# Shaping a nanobody against a DUF4332 protein

The target, a DUF4332 domain-containing protein from Bacteroidota: MTGKTTIQEVLLFPQMKPENVQKKDSAERYTEIGVPTEWVEPLQKLGYDMVDKLKGLNPNKLHQDLCGYNKKNKLGLANPTKEMVEQWCLDPWD

The starting nanobody: QVQLVETGGGLVQAGGSLRLSCAASGRIASRLTLAWFRQAPGTEREFVALISSRGRTNYADSVKGRFVISRDNDKNMAYLQMNSLKSEDTAIYYCGALFRFPPNIDGIEDDVAYWGQGTQVTVSS

This is the structural model for those sequences.
């Protein structure tokens, strides 16, 4: 009996997706901090797929990006106010 | 929104001292990092000092040992005590507010969300 193959061992233990590929916060995590429901998906598409990624950002720059995304993609949403975006960016751990 | 108002600028002799104040207003002001910047004519605005809401500080190398930043959380004030003043300290001093305490000072001006109008400090020889 010659050789065993590691290919069979790999096939018996299916590859799990990396946690970061499957990991995004639920919509409830966003709405808890005042993000309107319709803005959760746009934020995640812009790369803010975890609520913690909003913390510490310059809210003026984020607000500009959201307003631009809304217009560029013709979403027709009400733009968030600057005051709303400030609340999303507050970092209790500064 | 946050508004910042600087006071305490003026004319001072080299070797002297001056204290600047930054009054921050707005509902979230006490939760922000406050910072001082300065700009002399014909130069880019440069970082001077910052202080987090919890009292962490950082300073530009050019002012370490001479300037002390502090804050009063109850009054939403930040202060810059400037000692051993030199003619090269002459500038308009600006208060700024940030939503984080940055890990280093490189590019820090881009993190500033709100600016004050500035106060002039003139150090005469």
């Amino acid at each position: 009996m010659t050789g065993k193959t590691t290919i069979q061992e790999v096939l018996l233990f299916p590859q799990m997706k990396p946690e970061n590929v499957q990991k995004k916060d639920s919509a409830e995590r966003y709405t808890e901090i005042g993000v309107p429901t319709e803005w959760v998906e746009p934020l995640q598409k812009l790369g803010y797929d975890m609520v913690d990624k909003l913390k510490g950002l310059n809210p003026n720059k984020l607000h500009q990006d959201l307003c631009g995304y809304n217009k560029k993609n013709k979403l027709g949403l009400a733009n968030p106010t600057k005051e709303m975006v400030e609340q999303w960016c507050l970092d209790p751990w500064d | 929104q946050v508004q910042l108002v600087e006071t305490g600028g003026g004319l001072v002799q080299a070797g002297g001292s001056l204290r600047l104040s930054c009054a921050a207003s707005g509902r979230i002001a006490s939760r922000l990092t406050l910072a001082w910047f300065r700009q002399a004519p014909g130069t880019e605005r440069e970082f001077v000092a910052l202080i987090s809401s919890r009292g962490r500080t950082n300073y530009a190398d050019s002012v370490k040992g001479r300037f002390v930043i502090s804050r009063d959380n109850d009054k939403n004030m930040a202060y810059l005590q400037m000692n051993s003043l030199k003619s090269e300290d002459t500038a308009i001093y600006y208060c700024g507010a940030l939503f984080r305490f940055p890990p280093n000072i490189d590019g820090i001006e881009d993190d500033v969300a709100y600016w004050g109008q500035g106060t002039q400090v003139t150090v005469s020889s």

The site joins two stretches of the target, around Gly56 to Asn60 and Glu86 to Asp94. In the nanobody's CDR3 loop, Phe99 rests against target Gly56, Pro59, Glu86, Cys89 and Leu90, while the backbone farther along hydrogen-bonds to target Asn58 and Asn60. CDR1 covers target Leu90, and CDR2 reaches target Asp94.

Every structure and binding outcome here is computed, with nothing measured. Numbering runs sequentially along each chain, and residues belong to the nanobody unless marked as the target's. Each candidate is built from and compared with the template, the best design so far.

## The CDR3 backbone beside target Asn58 and Asn60

What do p.Asp110Glu and p.Ala113Asn do in CDR3? Predicted binding is greatly reduced, and no reliable pose emerges. In the template, both backbones hydrogen-bond to the target and Ala113 lies against target Pro59, where a larger, polar side chain may fit poorly.

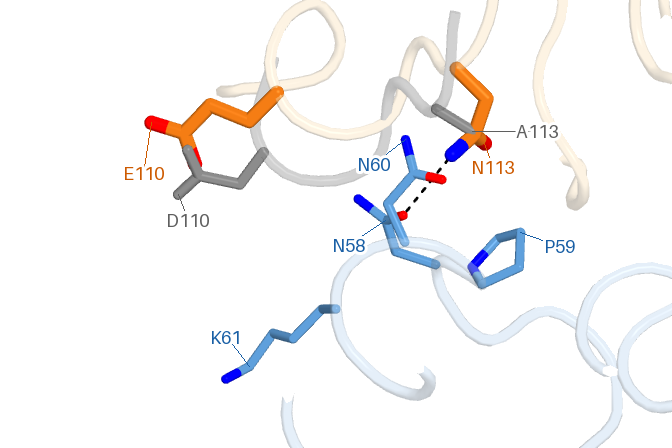
Substitutions p.Asp110Glu and p.Ala113Asn near target Asn58 to Lys61, with old side chains gray, new ones orange and target residues blue. Here and below, any dashes link polar atoms that lie close in one sampled model; a bond that most other predictions lack is treated as absent in the text.

How does p.Leu32Ala in CDR1 fare with p.Val112Ser and p.Ala113Glu? This is a far poorer predicted binder, with uncertain placement. Leu32 only grazes target Leu90, whereas Val112 and Ala113 make backbone hydrogen bonds to target Asn58 and Asn60. Polar replacements might unsettle that stretch.

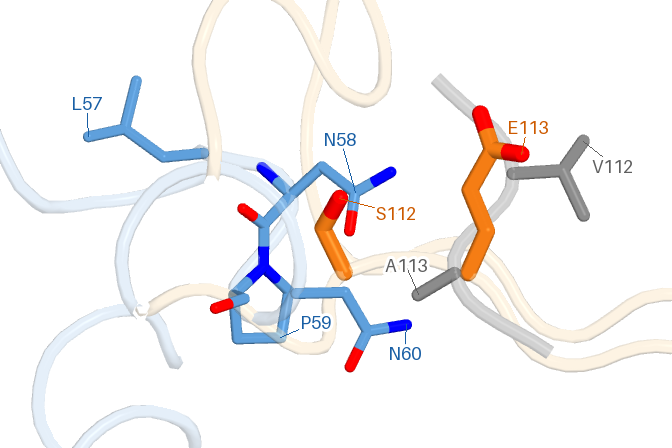
Substitutions p.Val112Ser and p.Ala113Glu, laid onto the template's pose beside target Leu57 to Asn60.

## The central position and the flanking loops

What follows from p.Ser53Arg and p.Arg54Lys in CDR2, plus p.Phe99Gln? The modelled interface deteriorates sharply, leaving no dependable pose. Ser53's hydrogen bonds to target Asp94 and Phe99's broad aromatic packing are both at stake, so either could matter.

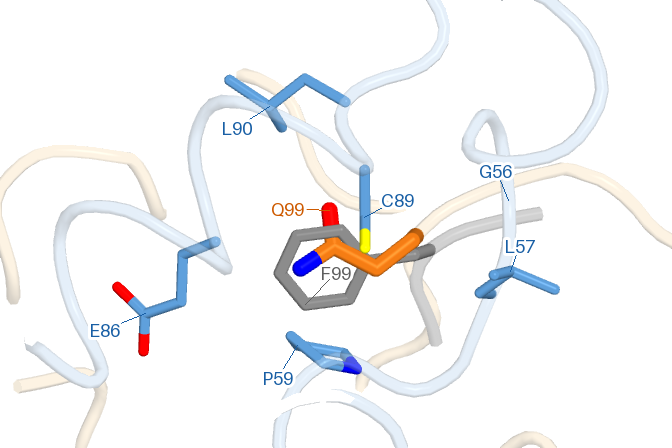
Substitution p.Phe99Gln among target Gly56, Pro59, Cys89 and Leu90.

And p.Phe99Tyr with p.Thr33Ala and p.Arg54Met? The set is predicted to weaken binding severely, and the pose is unresolved. Thr33 and Arg54 only brush the target's tail. Tyrosine keeps the ring of Phe99, but its hydroxyl may be hard to bury.

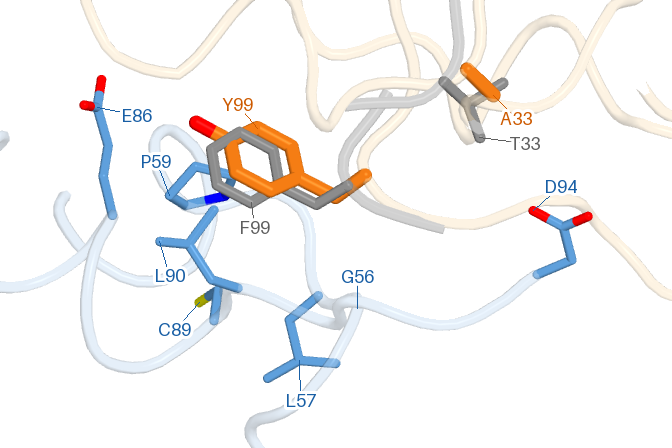
Substitutions p.Phe99Tyr and p.Thr33Ala with target Pro59, Cys89, Leu90 and Asp94.

What about p.Arg31Glu in CDR1 with p.Asp110Glu? Predicted binding is essentially unchanged, and the template stays. Position 31 meets target Leu90 with either charge. Glu110 loses the backbone bond to target Asn58, and Ala113 slips off target Pro59. Tolerance of Glu110 here suggests that Asn113 is the first candidate's main problem.

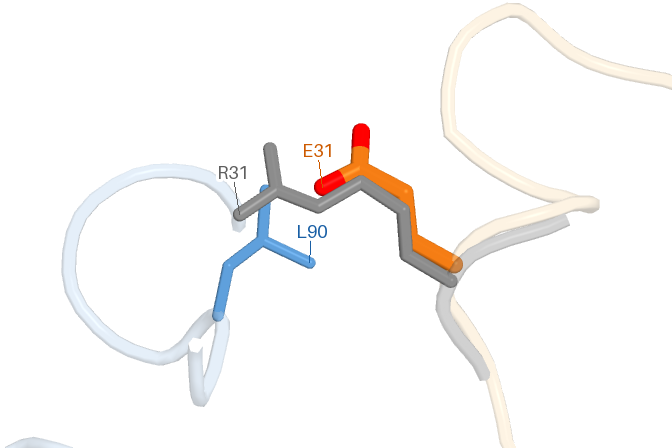
Substitution p.Arg31Glu beside target Leu90.

How does p.Ser53Gln combine with p.Pro102Arg and p.Pro103Glu in CDR3? The modelled interface improves, and this becomes the template. Position 53 gives up its hydrogen bonds to target Asp94, while Gln1 gains one to target Glu83. None of the new residues touches the target steadily, so contacts leave the gain largely unexplained.

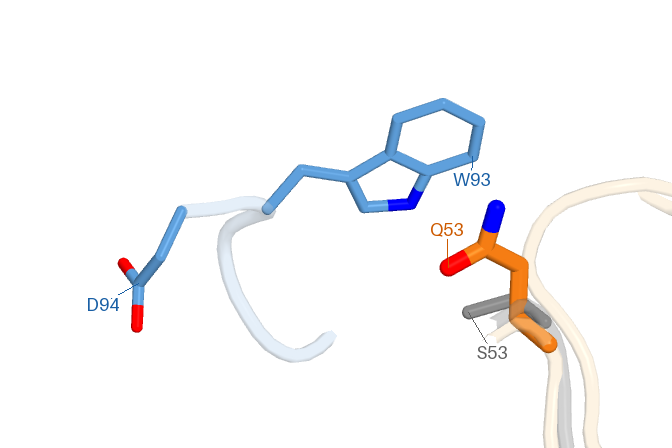
Substitution p.Ser53Gln near target Trp93 and Asp94.

What happens with p.Phe99Tyr and p.Tyr114Phe? The candidate is expected to be a much weaker binder and cannot be placed reliably. Position 114, at the end of CDR3, can no longer offer target Glu86 a side-chain hydrogen bond. Tyr99 is also suspect, having now appeared in two large setbacks.

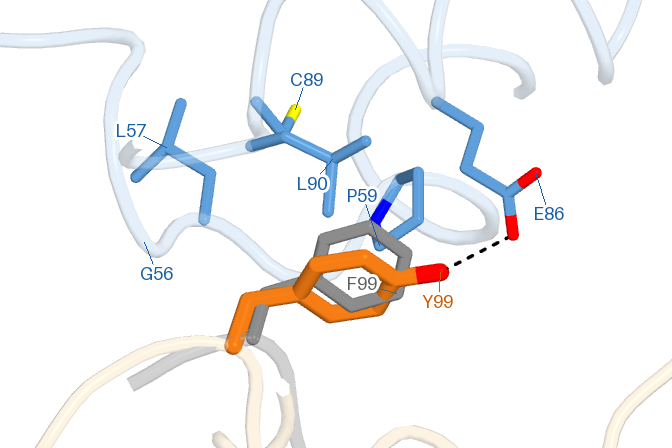
Substitution p.Phe99Tyr among target Gly56, Pro59, Glu86 and Leu90.

Where do p.Gln53Val, p.Asp111Tyr and p.Tyr114Asn lead? They are predicted to strengthen binding, and all three carry forward. Val53 lightly touches target Asp94, Tyr111 skims target Gly56 to Asn58, and Asn114 grazes target Asn60. Target Glu86 exchanges its hydrogen bond with Tyr114 for a salt bridge with Arg27. Phe99 gains a backbone-to-backbone bond with target Asp91, and Thr33 bonds to target Asp94, although Gln1, Ile28 and Asp110 lose contacts. The benefit may come from this wider resettling.

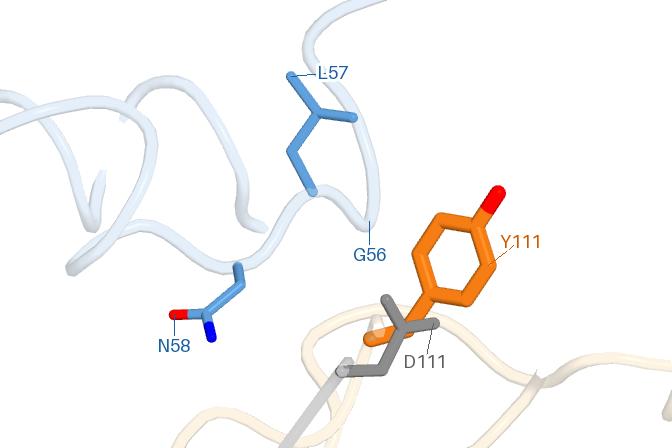
Substitution p.Asp111Tyr beside target Gly56, Leu57 and Asn58.

## The target's acidic tail and Gly56 loop

What is the effect of p.Thr33Pro, p.Val53Arg and p.Arg54Lys? Predicted binding falls steeply, with no trustworthy pose. All three template residues meet target Asp94. Proline removes Thr33's hydrogen-bond donors and may distort CDR1, and extra positive charge near the acidic tail does not rescue the set.

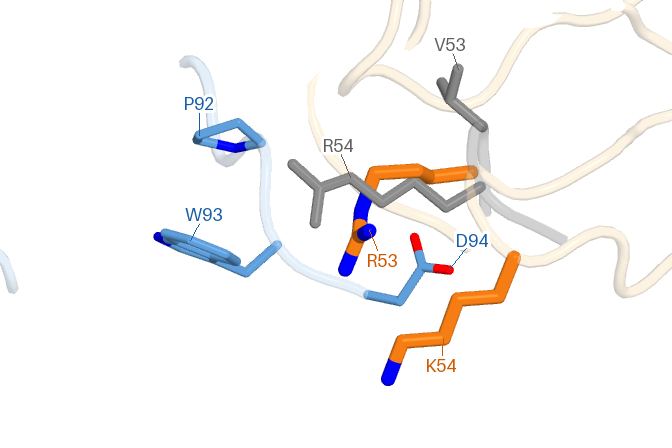
Substitutions p.Val53Arg and p.Arg54Lys near target Pro92, Trp93 and Asp94.

How do p.Phe99Met and p.Tyr111Arg compare with the template? They give a poorer predicted binder. Methionine keeps most of the ring's contacts but misses target Glu86, and Phe101 loses a backbone bond to target Asp94. Arg111 gains a hydrogen bond to target Gly56's backbone and leans on target Leu57. A flexible hydrophobic chain may be only a partial stand-in for the ring.

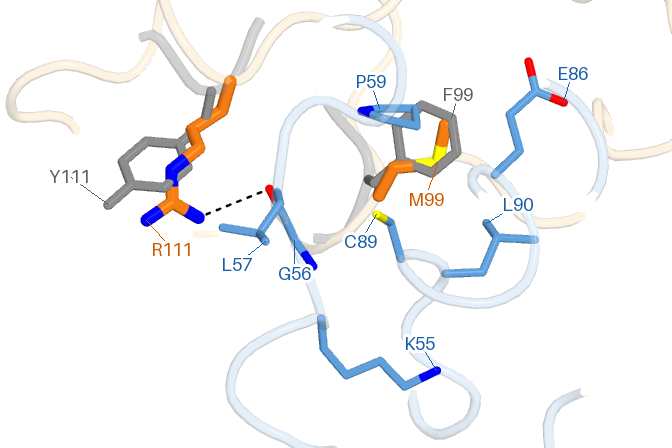
Substitutions p.Phe99Met and p.Tyr111Arg with target Gly56, Leu57, Pro59 and Glu86.

What comes of p.Ser52Asp, p.Phe99Trp and p.Val112Leu? The modelled interface deteriorates greatly, and its geometry becomes uncertain. Tryptophan may overfill Phe99's space, while the new aspartate could repel target Asp94, which Ser52 brushes. Leucine might also disturb Val112's backbone bond to target Asn58.

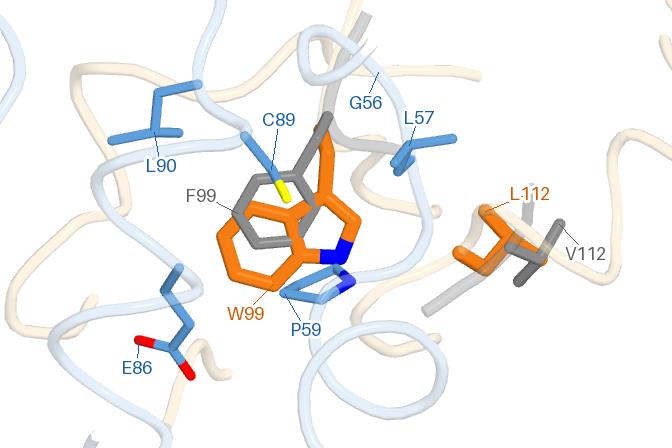
Substitutions p.Phe99Trp and p.Val112Leu with target Leu57, Pro59 and Leu90.

What if the substitutions are p.Leu32Trp, p.Arg54Pro and p.Ala113Leu? A far weaker binder is expected, without a settled pose. Proline removes the arginine lying against target Asp94, and the added bulk at 32 and 113 could crowd target Leu90 and Pro59.

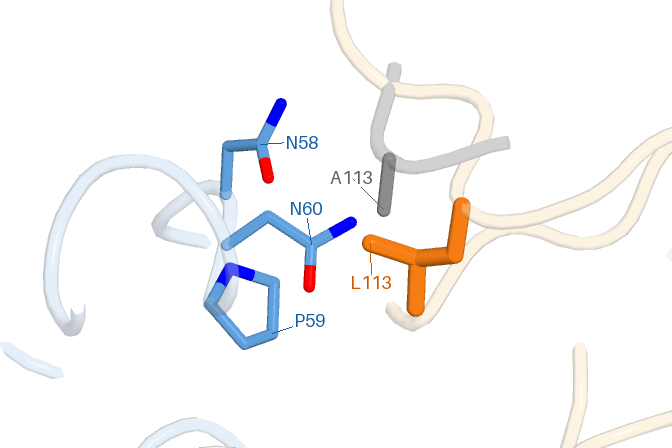
Substitution p.Ala113Leu beside target Asn58, Pro59 and Asn60.

How do p.Ser52Arg, p.Phe99Leu and p.Ala113Pro perform? Predicted binding is heavily reduced, and the new contacts cannot be assigned. Leucine lacks Phe99's flat face. Proline has no backbone amide hydrogen, which could matter where Ala113 bonds to target Asn60.

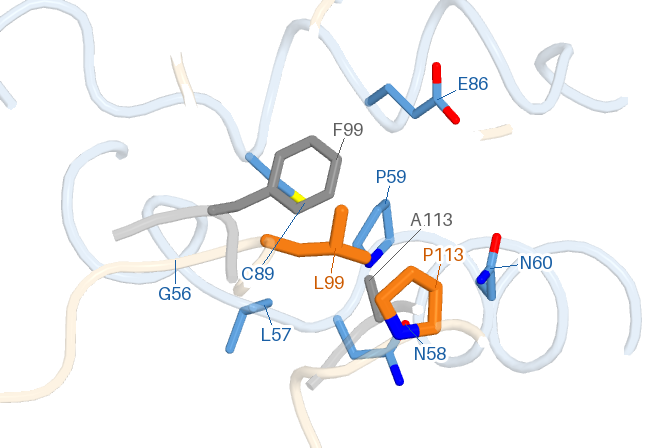
Substitutions p.Phe99Leu and p.Ala113Pro, laid onto the template's pose near target Pro59, Asn60 and Cys89.

And p.Val53Ile, p.Phe99Ser and p.Arg100Thr? This is a much poorer predicted binder, with no clear position on the target. Val53 hardly reaches the target, so the CDR3 changes are likelier causes. Serine removes the central ring, and threonine cannot reproduce Arg100's salt bridges to target Asp52 and Asp91.

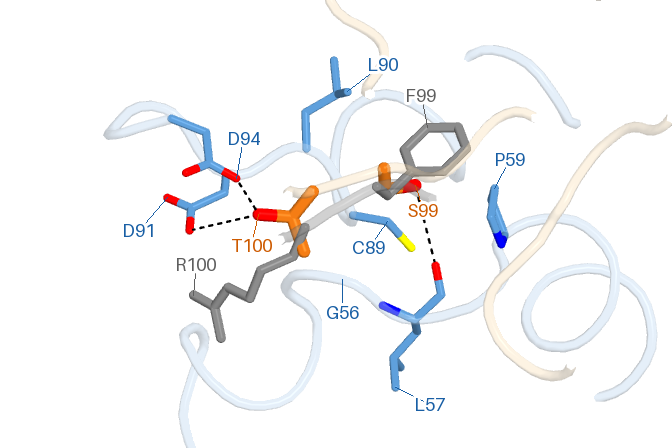
Substitutions p.Phe99Ser and p.Arg100Thr with target Gly56, Pro59 and Asp91.

What do p.Ser52Asn, p.Arg100His and p.Arg102Val bring? They are predicted to weaken binding greatly. His100 still meets target Gly56 and Asp91, hydrogen-bonding to the former, but the salt bridges vanish. Val102 drops the bond that Arg102 makes to target Gly56's backbone in this template, and Phe99 loses its bond to target Asp91. Position 52 still just grazes target Asp94, so losing the arginines probably matters most.

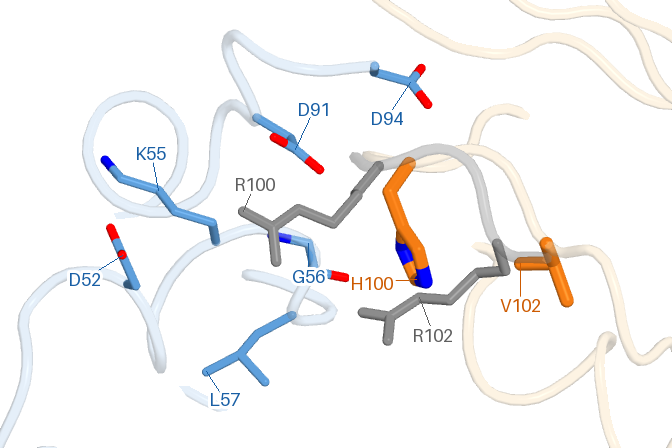
Substitutions p.Arg100His and p.Arg102Val with target Asp52, Gly56 and Asp91.

How do p.Ser52Glu, p.Phe99Trp and p.Tyr111Glu turn out? Predicted binding is sharply reduced, and no convincing pose remains. Ser52 and Tyr111 touch the target only lightly, but two new negative charges may suit this acidic site poorly. Tryptophan may again be too large for Phe99's place.

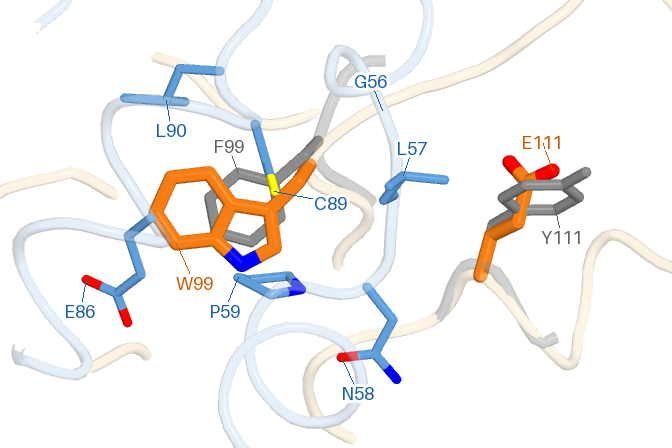
Substitutions p.Phe99Trp and p.Tyr111Glu, laid onto the template's pose with target Gly56 to Pro59, Cys89 and Leu90.

## The rim from target Leu90 to Asp94

What results from p.Arg31Leu and p.Tyr111Leu? Predicted binding is improved, and both join the template. Leu31 keeps the contact with target Leu90 and adds target Pro92, while Leu111 skims the same loop as tyrosine. A better hydrophobic match at 31 plausibly outweighs the contacts that Thr33, Arg54 and Phe101 lose with target Asp94, though neither substitution is tested alone.

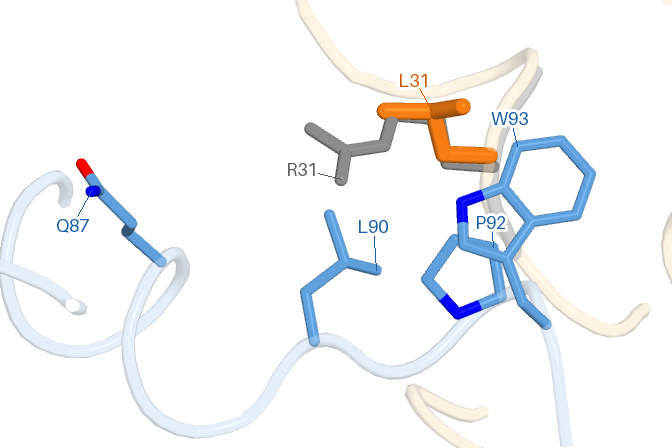
Substitution p.Arg31Leu beside target Leu90, Pro92 and Trp93.

What if p.Leu31Arg, p.Leu111Asp and p.Asn114Tyr restore three starting residues? The modelled interface deteriorates. Arg31 misses target Pro92, and Asp111 grazes only target Asn58. Tyr114 regains its hydrogen bond to target Glu86, but Arg27's salt bridge there disappears, as do Phe99's bond to target Asp91 and Arg100's bridge to target Asp52. Contacts recovered by Ile28 and Asp110 apparently do not compensate.

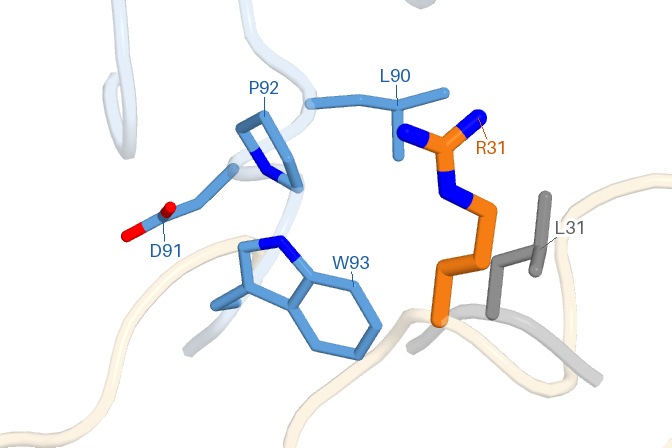
Substitution p.Leu31Arg beside target Leu90 to Trp93.

How does p.Arg56Glu in CDR2 pair with p.Phe101Thr in CDR3? The candidate is expected to be a far weaker binder. Thr101 hydrogen-bonds to target Asp94, which Phe101 only brushes, but Glu56 forfeits the arginine's bond to that residue's backbone and may be repelled by the acidic tail. Leu31 also leaves target Pro92, and Phe99 and Arg102 lose their bonds to target Asp91 and Gly56, suggesting a wider shift.

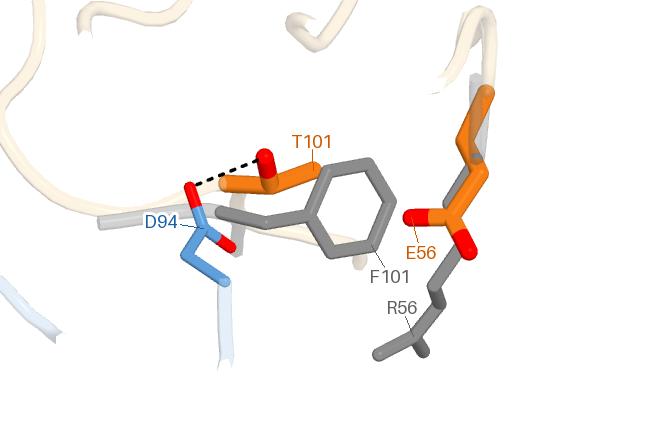
Substitutions p.Phe101Thr and p.Arg56Glu near target Asp94.

## The whole interface

The best design is the candidate that introduces Leu31 and Leu111, a far better predicted binder than the start. Relative to the starting nanobody, it carries p.Arg31Leu, p.Ser53Val, p.Pro102Arg, p.Pro103Glu, p.Asp111Leu and p.Tyr114Asn.

Its sequence: QVQLVETGGGLVQAGGSLRLSCAASGRIASLLTLAWFRQAPGTEREFVALISVRGRTNYADSVKGRFVISRDNDKNMAYLQMNSLKSEDTAIYYCGALFRFRENIDGIEDLVANWGQGTQVTVSS

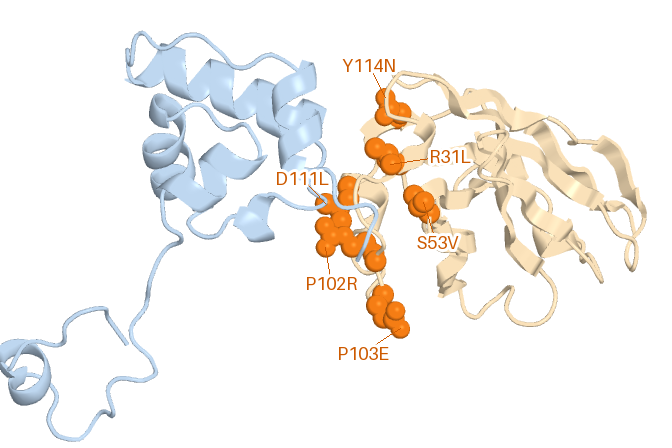
The final complex, with the target pale blue, the nanobody pale orange and the side chains that differ from the start as orange spheres.

The predictions favor an interface centered on CDR3. Phe99 lays a plain aromatic ring between target Gly56, Pro59, Cys89 and Leu90, Arg100 bridges target Asp52 and Asp91, and Arg102 bonds to target Gly56's backbone. Compact, nonpolar Val112 and Ala113 bring their backbones to target Asn58 and Asn60.

Around that center, they favor hydrophobic Leu31 over target Leu90 and Pro92, with arginines facing the acidic rim: Arg27 at target Glu86 and Arg56 at target Asp94's backbone. Uncharged Leu111 and Asn114 may help indirectly, by letting these contacts form.

They disfavor replacing Phe99 or Arg100, enlarging Ala113, and placing acids in CDR2 near the target's tail. Because every candidate changes several residues, these preferences remain inferences from combinations.